The target was a GIY-YIG domain-containing protein. The site addressed by the antibody Fv combined a stretch of β-strand with neighbouring helices and loops.

Target sequence: MDEFVVYILYSEKFSKNYTGFTSNLIARFNSHNLLETKGYTLKFRPWKVIHVEFFDSKSKAMKREKYLKTGIGRNFIQKLIANQ

Starting Fv: VH: EVQLLESGGGLVQPGGSLRLSCAASGFNFGLYVLSWVRQAPGKGLEWVSSILPLSSLKYYADSVKGRFTISRDNSKNTLYLQMNSLRAEDTAVYYCARLELTGNSFYYTPHVWGQGTTVTVSS VL: QAVLTQPASLSASPGASASLTCTLRSGISVGFLHIYWYQQKPGSPPQYLLRYFSDSDKQQGSGVPSRFSGSKDASANAGILLISGLQSEDEADYYCMISHFFGAVFGGGTKLTVL

Backbone model:
């Protein structure tokens, strides 16, 4: 059974957030926080996971990730961050 | 301070329907994952259903899929469980729970529980 | 085959320690899982106690005394809840739990009697 995860990261130190999706959240989180040598998430370590959503298909996860990157999704993310 | 209070339990015949409610207070209701967990008489705990923020994402145990519907009304700070086609094995105390995402577990787990409401399915 | 197996009952004396086990089904390694523990007293809802993954990745529930602690026994493939300095109010049912992708799986529970 394939599991797809849409996730939201928060960098408390830098007040930054990041939304992505993956089929392996543990590996992807470690990539963001430890292993990557370039990119946005490298700059703002450390990260914590503040939200996850699970899907049984890649297409559903990708559609949901897009939604979370819209204005409605951004408002929700800001509320999540304020609640931390 | 944080409170979850279930209601709507009762005696119902097999094949019948019942709607449970969970009134919440003391926290920002719309930002939390919420769940129903049940406990049959003299038995252990069984997860039933969860609903994420933004209300469109819902998950069900196989034992209740197609028969139960979880929903929430964020304007009323209330969680619901619509139970249809009830069976004797649905007899249980039903708890409302607020789930939290802790540490590096990456999964939501129950942390705050209500007092429960009793559903009895019997002829 | 139950995913999590707990002994049905356990007795211990006041002031002693109790070690409650939560054994995973063959094919599922305790080493890769967060183990959650809940206490339930008669007529009351469950209450979250703690989570244990490792000594560096664990969480005590709010207001839960430090005499409750978690660990793992890798050779038994089990999570452990240790209750030291047992008090009469610790008499309760104890459930372990693991998270599943779309839900949670609970053990059958252990009734702890403090005599």
């Amino acid at each position: 059974m394939d599991e797809f995860v849409v996730y939201i990261l928060y960098s408390e130190k830098f007040s930054k957030n990041y939304t992505g999706f993956t089929s392996n959240l543990i590996a992807r989180f470690n990539s963001h926080n430890l292993l990557e040598t370039k990119g946005y998430t490298l700059k703002f370590r450390p990260w914590k996971v503040i939200h996850v959503e699970f899907f049984d298909s890649k297409s559903k996860a990708m559609k949901r990730e897009k939604y979370l990157k819209t204005g409605i999704g951004r408002n929700f993310i800001q509320k999540l961050i304020a609640n931390q | 301070e944080v409170q979850l209070l279930e209601s709507g339990g009762g005696l119902v015949q097999p094949g019948g329907s019942l709607r449970l409610s969970c009134a919440a207070s003391g926290f920002n209701f719309g930002l939390y994952v919420l769940s129903w967990v049940r406990q049959a008489p003299g038995k252990g705990l069984e997860w039933v259903s969860s609903i994420l923020p933004l209300s469109s994402l819902k998950y069900y145990a196989d034992s209740v899929k197609g028969r139960f519907t979880i929903s929430r009304d964020n304007s009323k700070n209330t969680l619901y469980l619509q139970m249809n086609s009830l069976r004797a094995e649905d007899t249980a105390v039903y708890y409302c729970a607020r789930l939290e995402l802790t540490g590096n577990s990456f999964y939501y787990t129950p942390h705050v529980w209500g007092q429960g409401t009793t559903v009895t399915v019997s002829s | 085959q139950a995913v999590l197996t707990q002994p049905a009952s356990l007795s211990a004396s006041p002031g002693a320690s109790a070690s409650l086990t939560c054994t995973l089904r063959s094919g599922i390694s305790v080493g890769f899982l967060h183990i959650y523990w809940y206490q339930q007293k008669p007529g009351s809802p469950p209450q979250y106690l703690l989570r244990y993954f490792s000594d560096s990745d664990k969480q005590q529930g709010s207001g839960v005394p430090s005499r409750f602690s978690g660990s793992k026994d890798a050779s038994a493939n089990a999570g452990i809840l240790l209750i030291s300095g047992l008090q009469s109010e610790d008499e309760a049912d104890y459930y372990c739990m693991i998270s599943h992708f779309f839900g949670a799986v609970f053990g059958g529970g252990t009734k702890l009697t403090v005599l």

On the target, the strand ran from Val49 to Phe55, while the helices contributed Leu25, Ile26 and Phe29 and a series of residues from Arg64 to Asn83. Below, antibody residues carry the prefix VH or VL and are numbered sequentially along each chain; unprefixed residues belong to the target. All structures and effects on binding came from computation, with no experimental measurement.

## Variant 1: VH Y59V

VH Tyr59, in CDR-H2, hydrogen-bonded to the backbone of Phe54. When it was swapped for valine, predicted affinity fell sharply, and the starting Fv remained the working design. The variant could not be placed reliably on the target. Valine has neither the reach nor the hydroxyl of tyrosine, so it probably forfeited that bond.

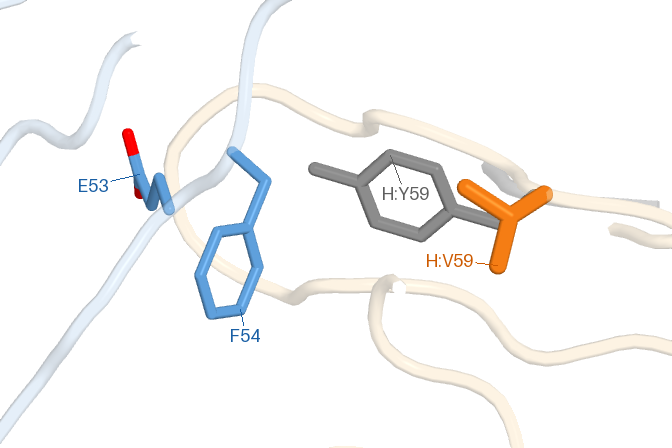
VH Y59V laid onto the earlier pose near Glu53 and Phe54, with the old side chain gray, the new one orange and target residues blue. In every panel, a dashed line is a polar contact in that particular model; the text counts only contacts that most of the models share.

## Variant 2: VH Y108L and VL F102W

VH Tyr108, which hydrogen-bonded to His51 and the Val52 backbone and rested against Val52, became leucine. VL Phe102, which lay against Phe54 and Phe55, became tryptophan. The modelled interaction got much weaker, and no dependable binding mode emerged. Leucine's inability to form side-chain hydrogen bonds was a plausible cause, although the bulkier tryptophan may have contributed.

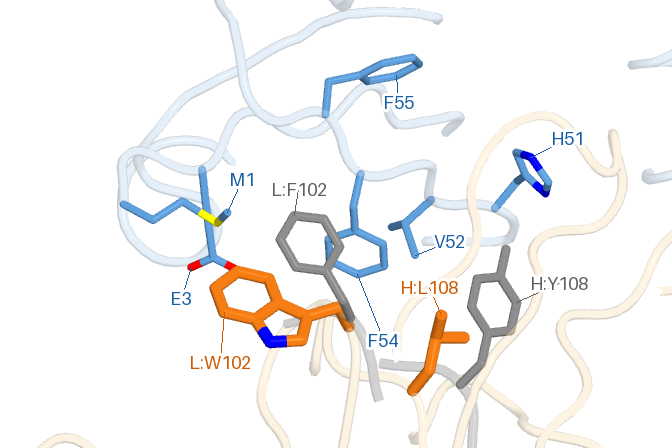
VL F102W and VH Y108L, with Glu3, His51, Val52, Phe54 and Phe55.

## Variant 3: VH L57V

Valine replaced VH Leu57, which touched Glu53 and Phe55. The swap was expected to reduce affinity greatly and was dropped. The complex was too uncertain to yield contacts, but a side chain branching at the β-carbon may have fitted this part of CDR-H2 poorly.

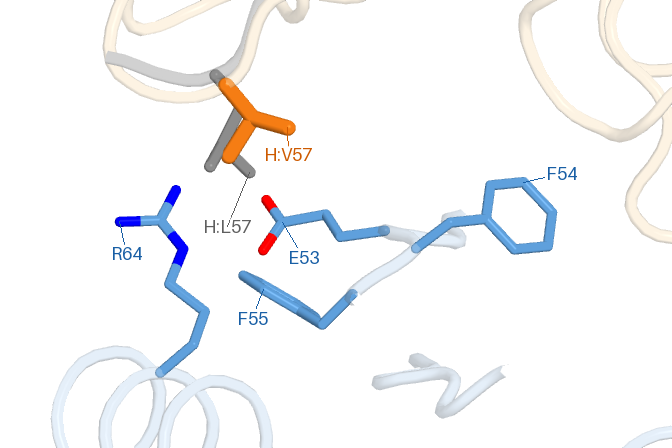
VH L57V superimposed on the earlier pose, beside Glu53, Phe54, Phe55 and Arg64.

## Variant 4: VH Y32N and VH Y108A

Asparagine replaced VH Tyr32, a hydrogen-bond partner of Asn83, and alanine replaced VH Tyr108, the partner of His51 and Val52. Predicted affinity fell steeply, leaving the working design unchanged. No trustworthy pose was obtained. Shortening both tyrosines probably removed polar anchors on helix and strand, although their separate costs could not be resolved.

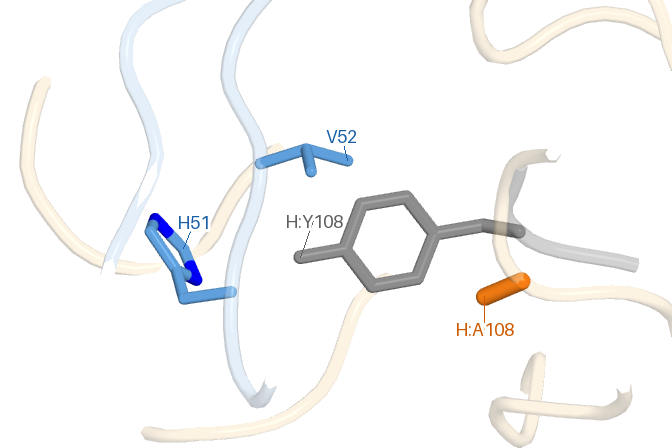
VH Y108A overlaid on the earlier pose, with His51 and Val52.

## Variant 5: VH G30E and VL F102R

VH Gly30, which had no stable target contact, became glutamate, while VL Phe102, against Phe54 and Phe55, became arginine. The modelled interaction got stronger, and this variant became the working design. VH Glu30 formed a salt bridge with Lys79, VL Arg102 formed one with Glu3, and VL Phe101 gained contact with Phe54. Complementary charges at separate ends of the site probably helped, but neither swap was tested alone.

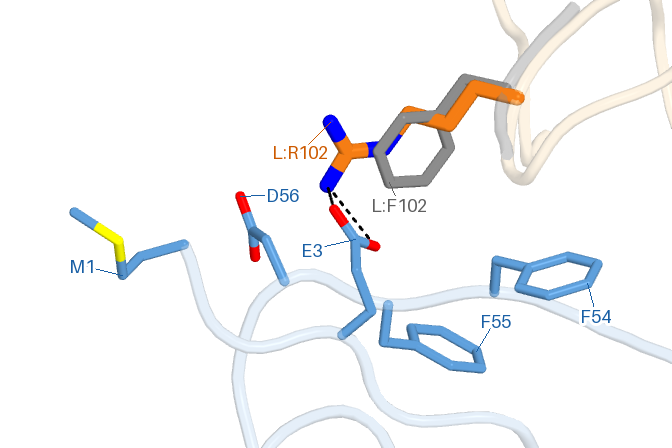
VL F102R among Glu3, Phe54, Phe55 and Asp56.

## Variant 6: VH S55Q and VH F106T

Glutamine replaced VH Ser55, which lacked a regular partner, and threonine replaced VH Phe106, which nestled among Leu25, Ile26, Phe29 and Val49. A large fall in predicted affinity ruled the pair out. VH Gln55 reached Arg64, but VH Thr106 retained only Leu25. A small polar residue probably left this hydrophobic patch poorly covered, although a cost from the glutamine could not be excluded.

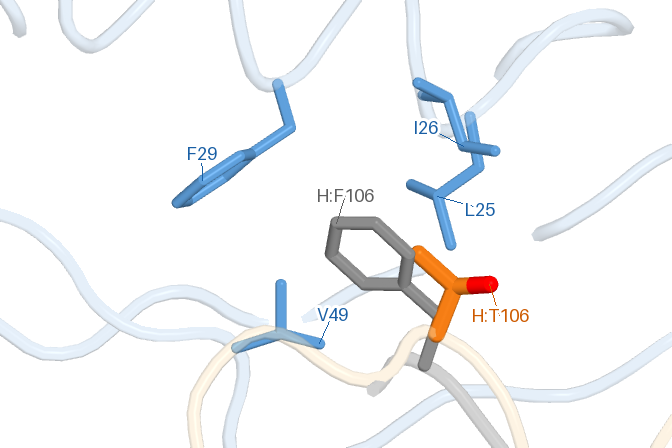
VH F106T facing Leu25, Ile26, Phe29 and Val49.

## Variant 7: VH L31W and VH F106Y

VH Leu31, seated against Phe76, Lys79, Leu80 and Asn83, became tryptophan, and VH Phe106, in its hydrophobic patch, became tyrosine. Together the swaps were expected to reduce affinity severely, and neither was kept. The binding geometry was unresolved. The indole may have crowded the helix, or the added hydroxyl may have been costly to bury among nonpolar residues.

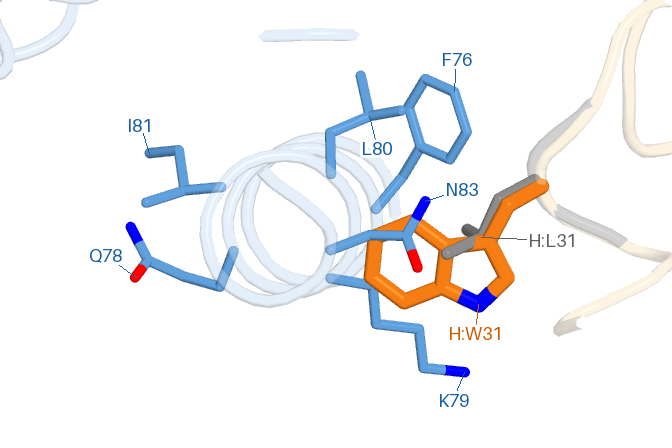
VH L31W placed on the earlier pose, near Phe76, Lys79, Leu80 and Asn83.

## Variant 8: VH L52R and VH G103N

Arginine took the place of VH Leu52, which leaned on Glu53, and asparagine that of VH Gly103, which made no lasting contact. The modelled interaction got weaker, so the working design stood. VH Arg52 hydrogen-bonded to the Val52 backbone instead of pairing with Glu53, while VH Asn103 found no partner. Lost packing, or lost glycine flexibility in CDR-H3, may have outweighed the new bond.

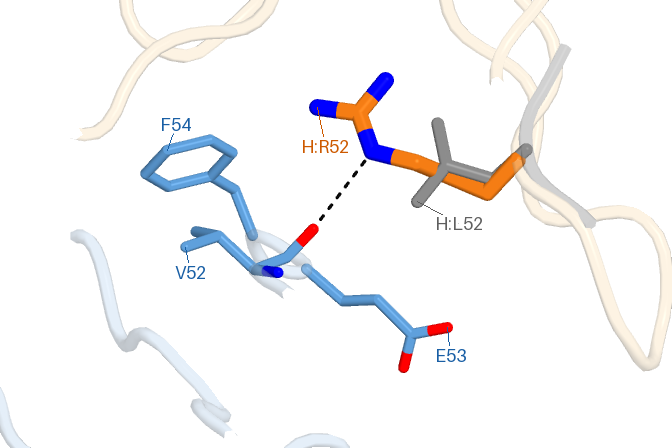
VH L52R alongside Val52, Glu53 and Phe54.

## Variant 9: VH Y107L and VL F101P

VH Tyr107, touching Phe54, was swapped for leucine, and VL Phe101, touching Glu3 and Phe54, for proline. Predicted affinity rose, and both swaps were carried forward. The new residues kept the same partners, so the contacts did not explain the gain. Proline may have steadied CDR-L3, and neither position appeared to require an aromatic ring.

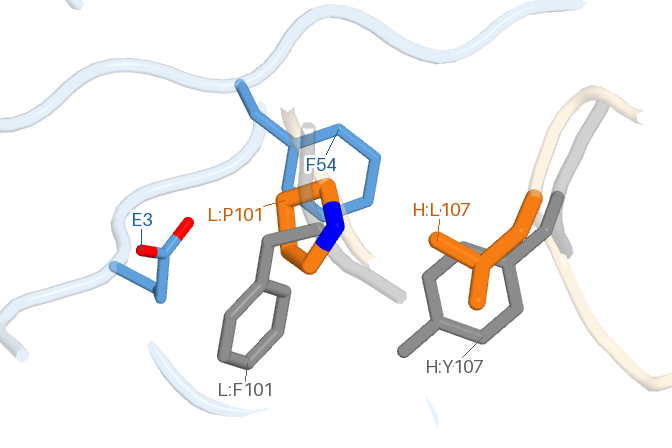
VL F101P and VH Y107L beside Glu3 and Phe54.

## Variant 10: VH L31E and VH S55Q

Glutamate replaced VH Leu31 on the helical face around Phe76 and Leu80, and glutamine replaced VH Ser55, which by now grazed Arg64. The modelled interaction became far weaker, with no credible pose, and the variant was discarded. Burying a carboxylate was probably unfavourable despite the nearby Lys79. However, VH S55Q was also present in variant 6 and might have contributed to both losses.

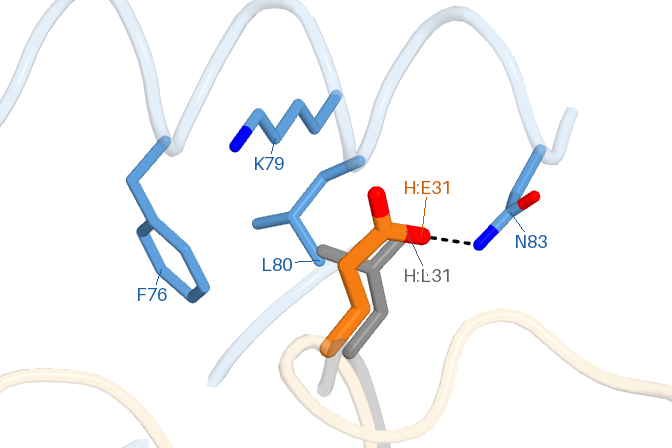
VH L31E with Phe76, Lys79, Leu80 and Asn83.

## Variant 11: VH S56G

VH Ser56, which had no persistent contact with the target, became glycine. This swap was expected to enhance affinity and entered the working design. VH Gly56 only brushed Arg64, hardly enough to account for the result. Glycine tolerates backbone angles that other residues resist, which may have let CDR-H2 settle more comfortably.

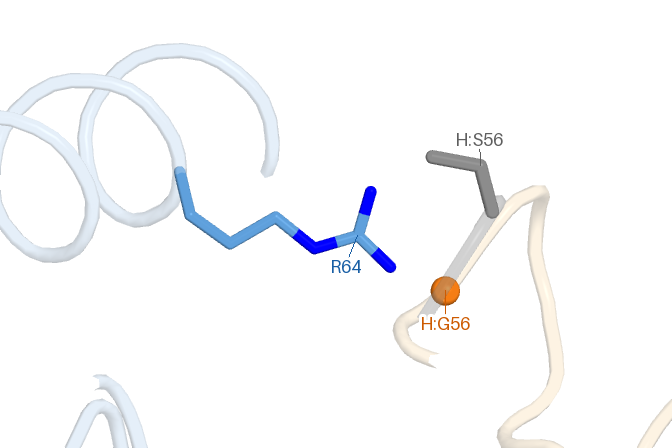
VH S56G near Arg64.

## Variant 12: VH L57P and VL H100R

VH Leu57, at this stage touching only Phe55, became proline, and VL His100, without a steady partner, became arginine. Predicted affinity rose, and both swaps were retained. VH Pro57 lay against Glu53 as well as Phe55, whereas VL Arg100 still made no consistent contact. Set beside the valine variant, this suggested that shape and loop conformation mattered more than side-chain length here, although an indirect benefit from the arginine remained possible.

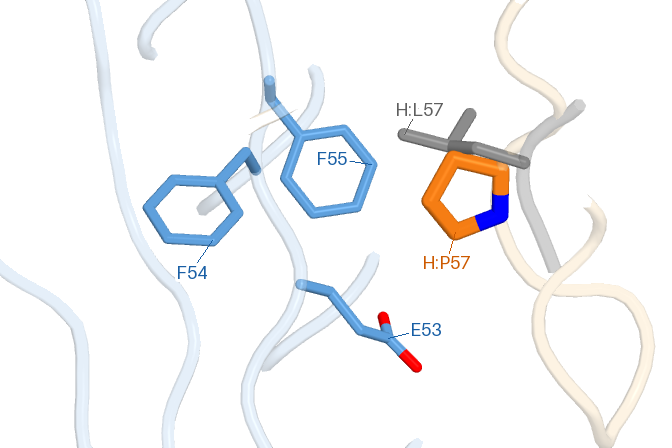
VH L57P next to Glu53, Phe54 and Phe55.

## Variant 13: VH L54G

Glycine replaced VH Leu54, whose side chain met Tyr67 and Phe76 and whose backbone hydrogen-bonded to Arg64. The modelled interaction got dramatically weaker, so the leucine stayed. No reliable arrangement of the complex was found. Removing the side chain probably sacrificed packing against the aromatic rings and may have loosened the backbone facing Arg64.

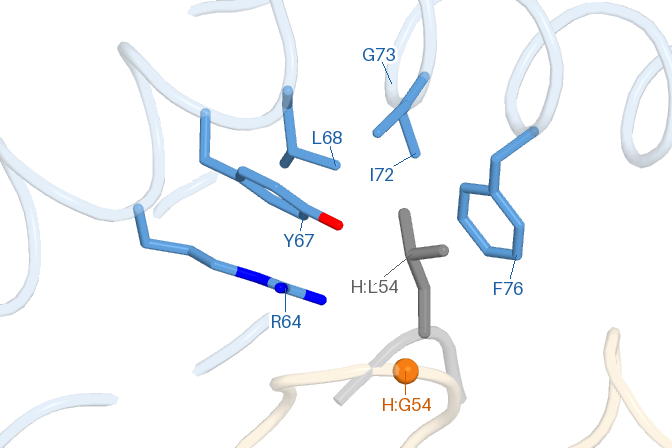
VH L54G mapped onto the earlier pose, with target residues including Arg64, Tyr67 and Phe76.

## Variant 14: VH L31Y and VH F106W

Tyrosine replaced VH Leu31 against Phe76, Lys79, Leu80 and Asn83, and tryptophan replaced VH Phe106 against Leu25, Ile26, Phe29 and Val49. Predicted affinity fell, and the pair was not adopted. VH Trp106 preserved the old contacts, and VH Tyr108 added packing against His51, but VH Tyr31 lost Leu80 and Asn83. The hydrogen bonds from VH Asn28 and VH Tyr32 to Asn83 also disappeared, as did the salt bridge from VH Glu30 to Lys79. This pattern suggested that the larger ring displaced CDR-H1, though the tryptophan's share was unknown.

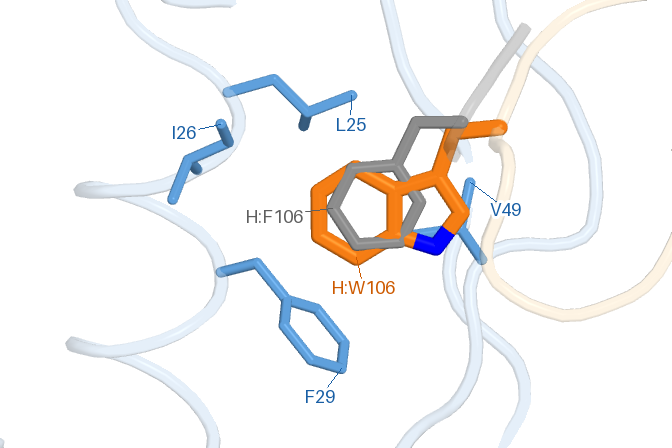
VH F106W amid Leu25, Ile26, Phe29 and Val49.

## Variant 15: VH Y108S

VH Tyr108, still bonded to His51 and the Val52 backbone, was swapped for serine. The change was expected to reduce affinity drastically and was rejected. Although the pose was indeterminate, this single swap isolated the tyrosine's importance. Like leucine and alanine, serine presumably could not both pack against the strand and carry a hydroxyl out to it.

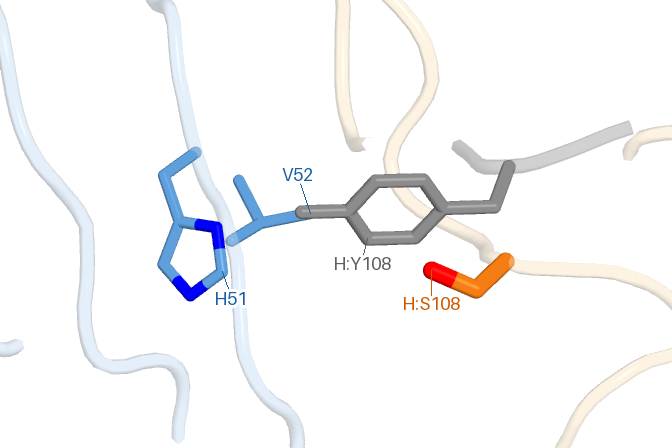
VH Y108S opposite His51 and Val52.

## The final design and the preferences of the site

The best design overall was variant 12, which carried VH G30E, S56G, L57P and Y107L with VL H100R, F101P and F102R. Its interface was modelled with confidence, and its predicted affinity was far higher than that of the starting Fv.

Final Fv: VH: EVQLLESGGGLVQPGGSLRLSCAASGFNFELYVLSWVRQAPGKGLEWVSSILPLSGPKYYADSVKGRFTISRDNSKNTLYLQMNSLRAEDTAVYYCARLELTGNSFLYTPHVWGQGTTVTVSS VL: QAVLTQPASLSASPGASASLTCTLRSGISVGFLHIYWYQQKPGSPPQYLLRYFSDSDKQQGSGVPSRFSGSKDASANAGILLISGLQSEDEADYYCMISRPRGAVFGGGTKLTVL

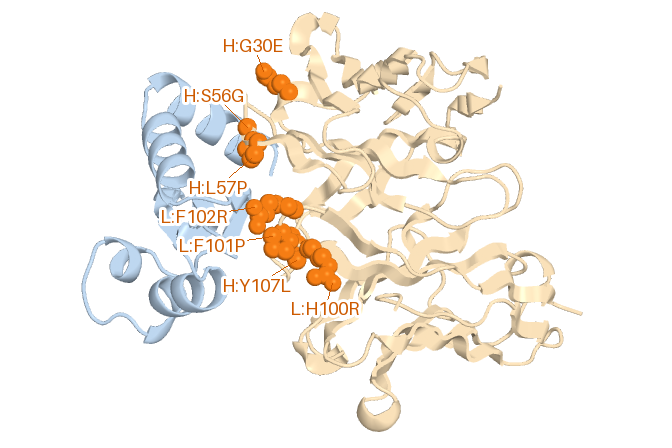
The final complex, with the target pale blue, the binder pale orange and side chains that differ from the start as orange spheres.

Along the target's strand, the predictions favoured tyrosines able to hydrogen-bond to the backbone, namely VH Tyr59 at Phe54 and VH Tyr108 at Val52, the latter also engaging His51. On the helices they favoured closely fitted hydrophobic residues: VH Leu54 against Tyr67 and Phe76 and, judging from paired swaps, VH Leu31 against Phe76 and Leu80 and VH Phe106 in the patch around Phe29. VH Leu101 covered Val49 to His51 but was never varied.

Around this core, the preferred designs placed complementary charges, with VH Glu30 opposite Lys79 and VL Arg102 near acidic residues, although that arginine finally rested against Phe54 and Asp56 instead of bridging to Glu3. They also used VH Gly56, VH Pro57 and VL Pro101, probably to shape the loops. The predictions argued against shortening the anchoring tyrosines, stripping away hydrophobic side chains facing the helices, putting valine at VH position 57, or introducing bulk or charge at VH position 31.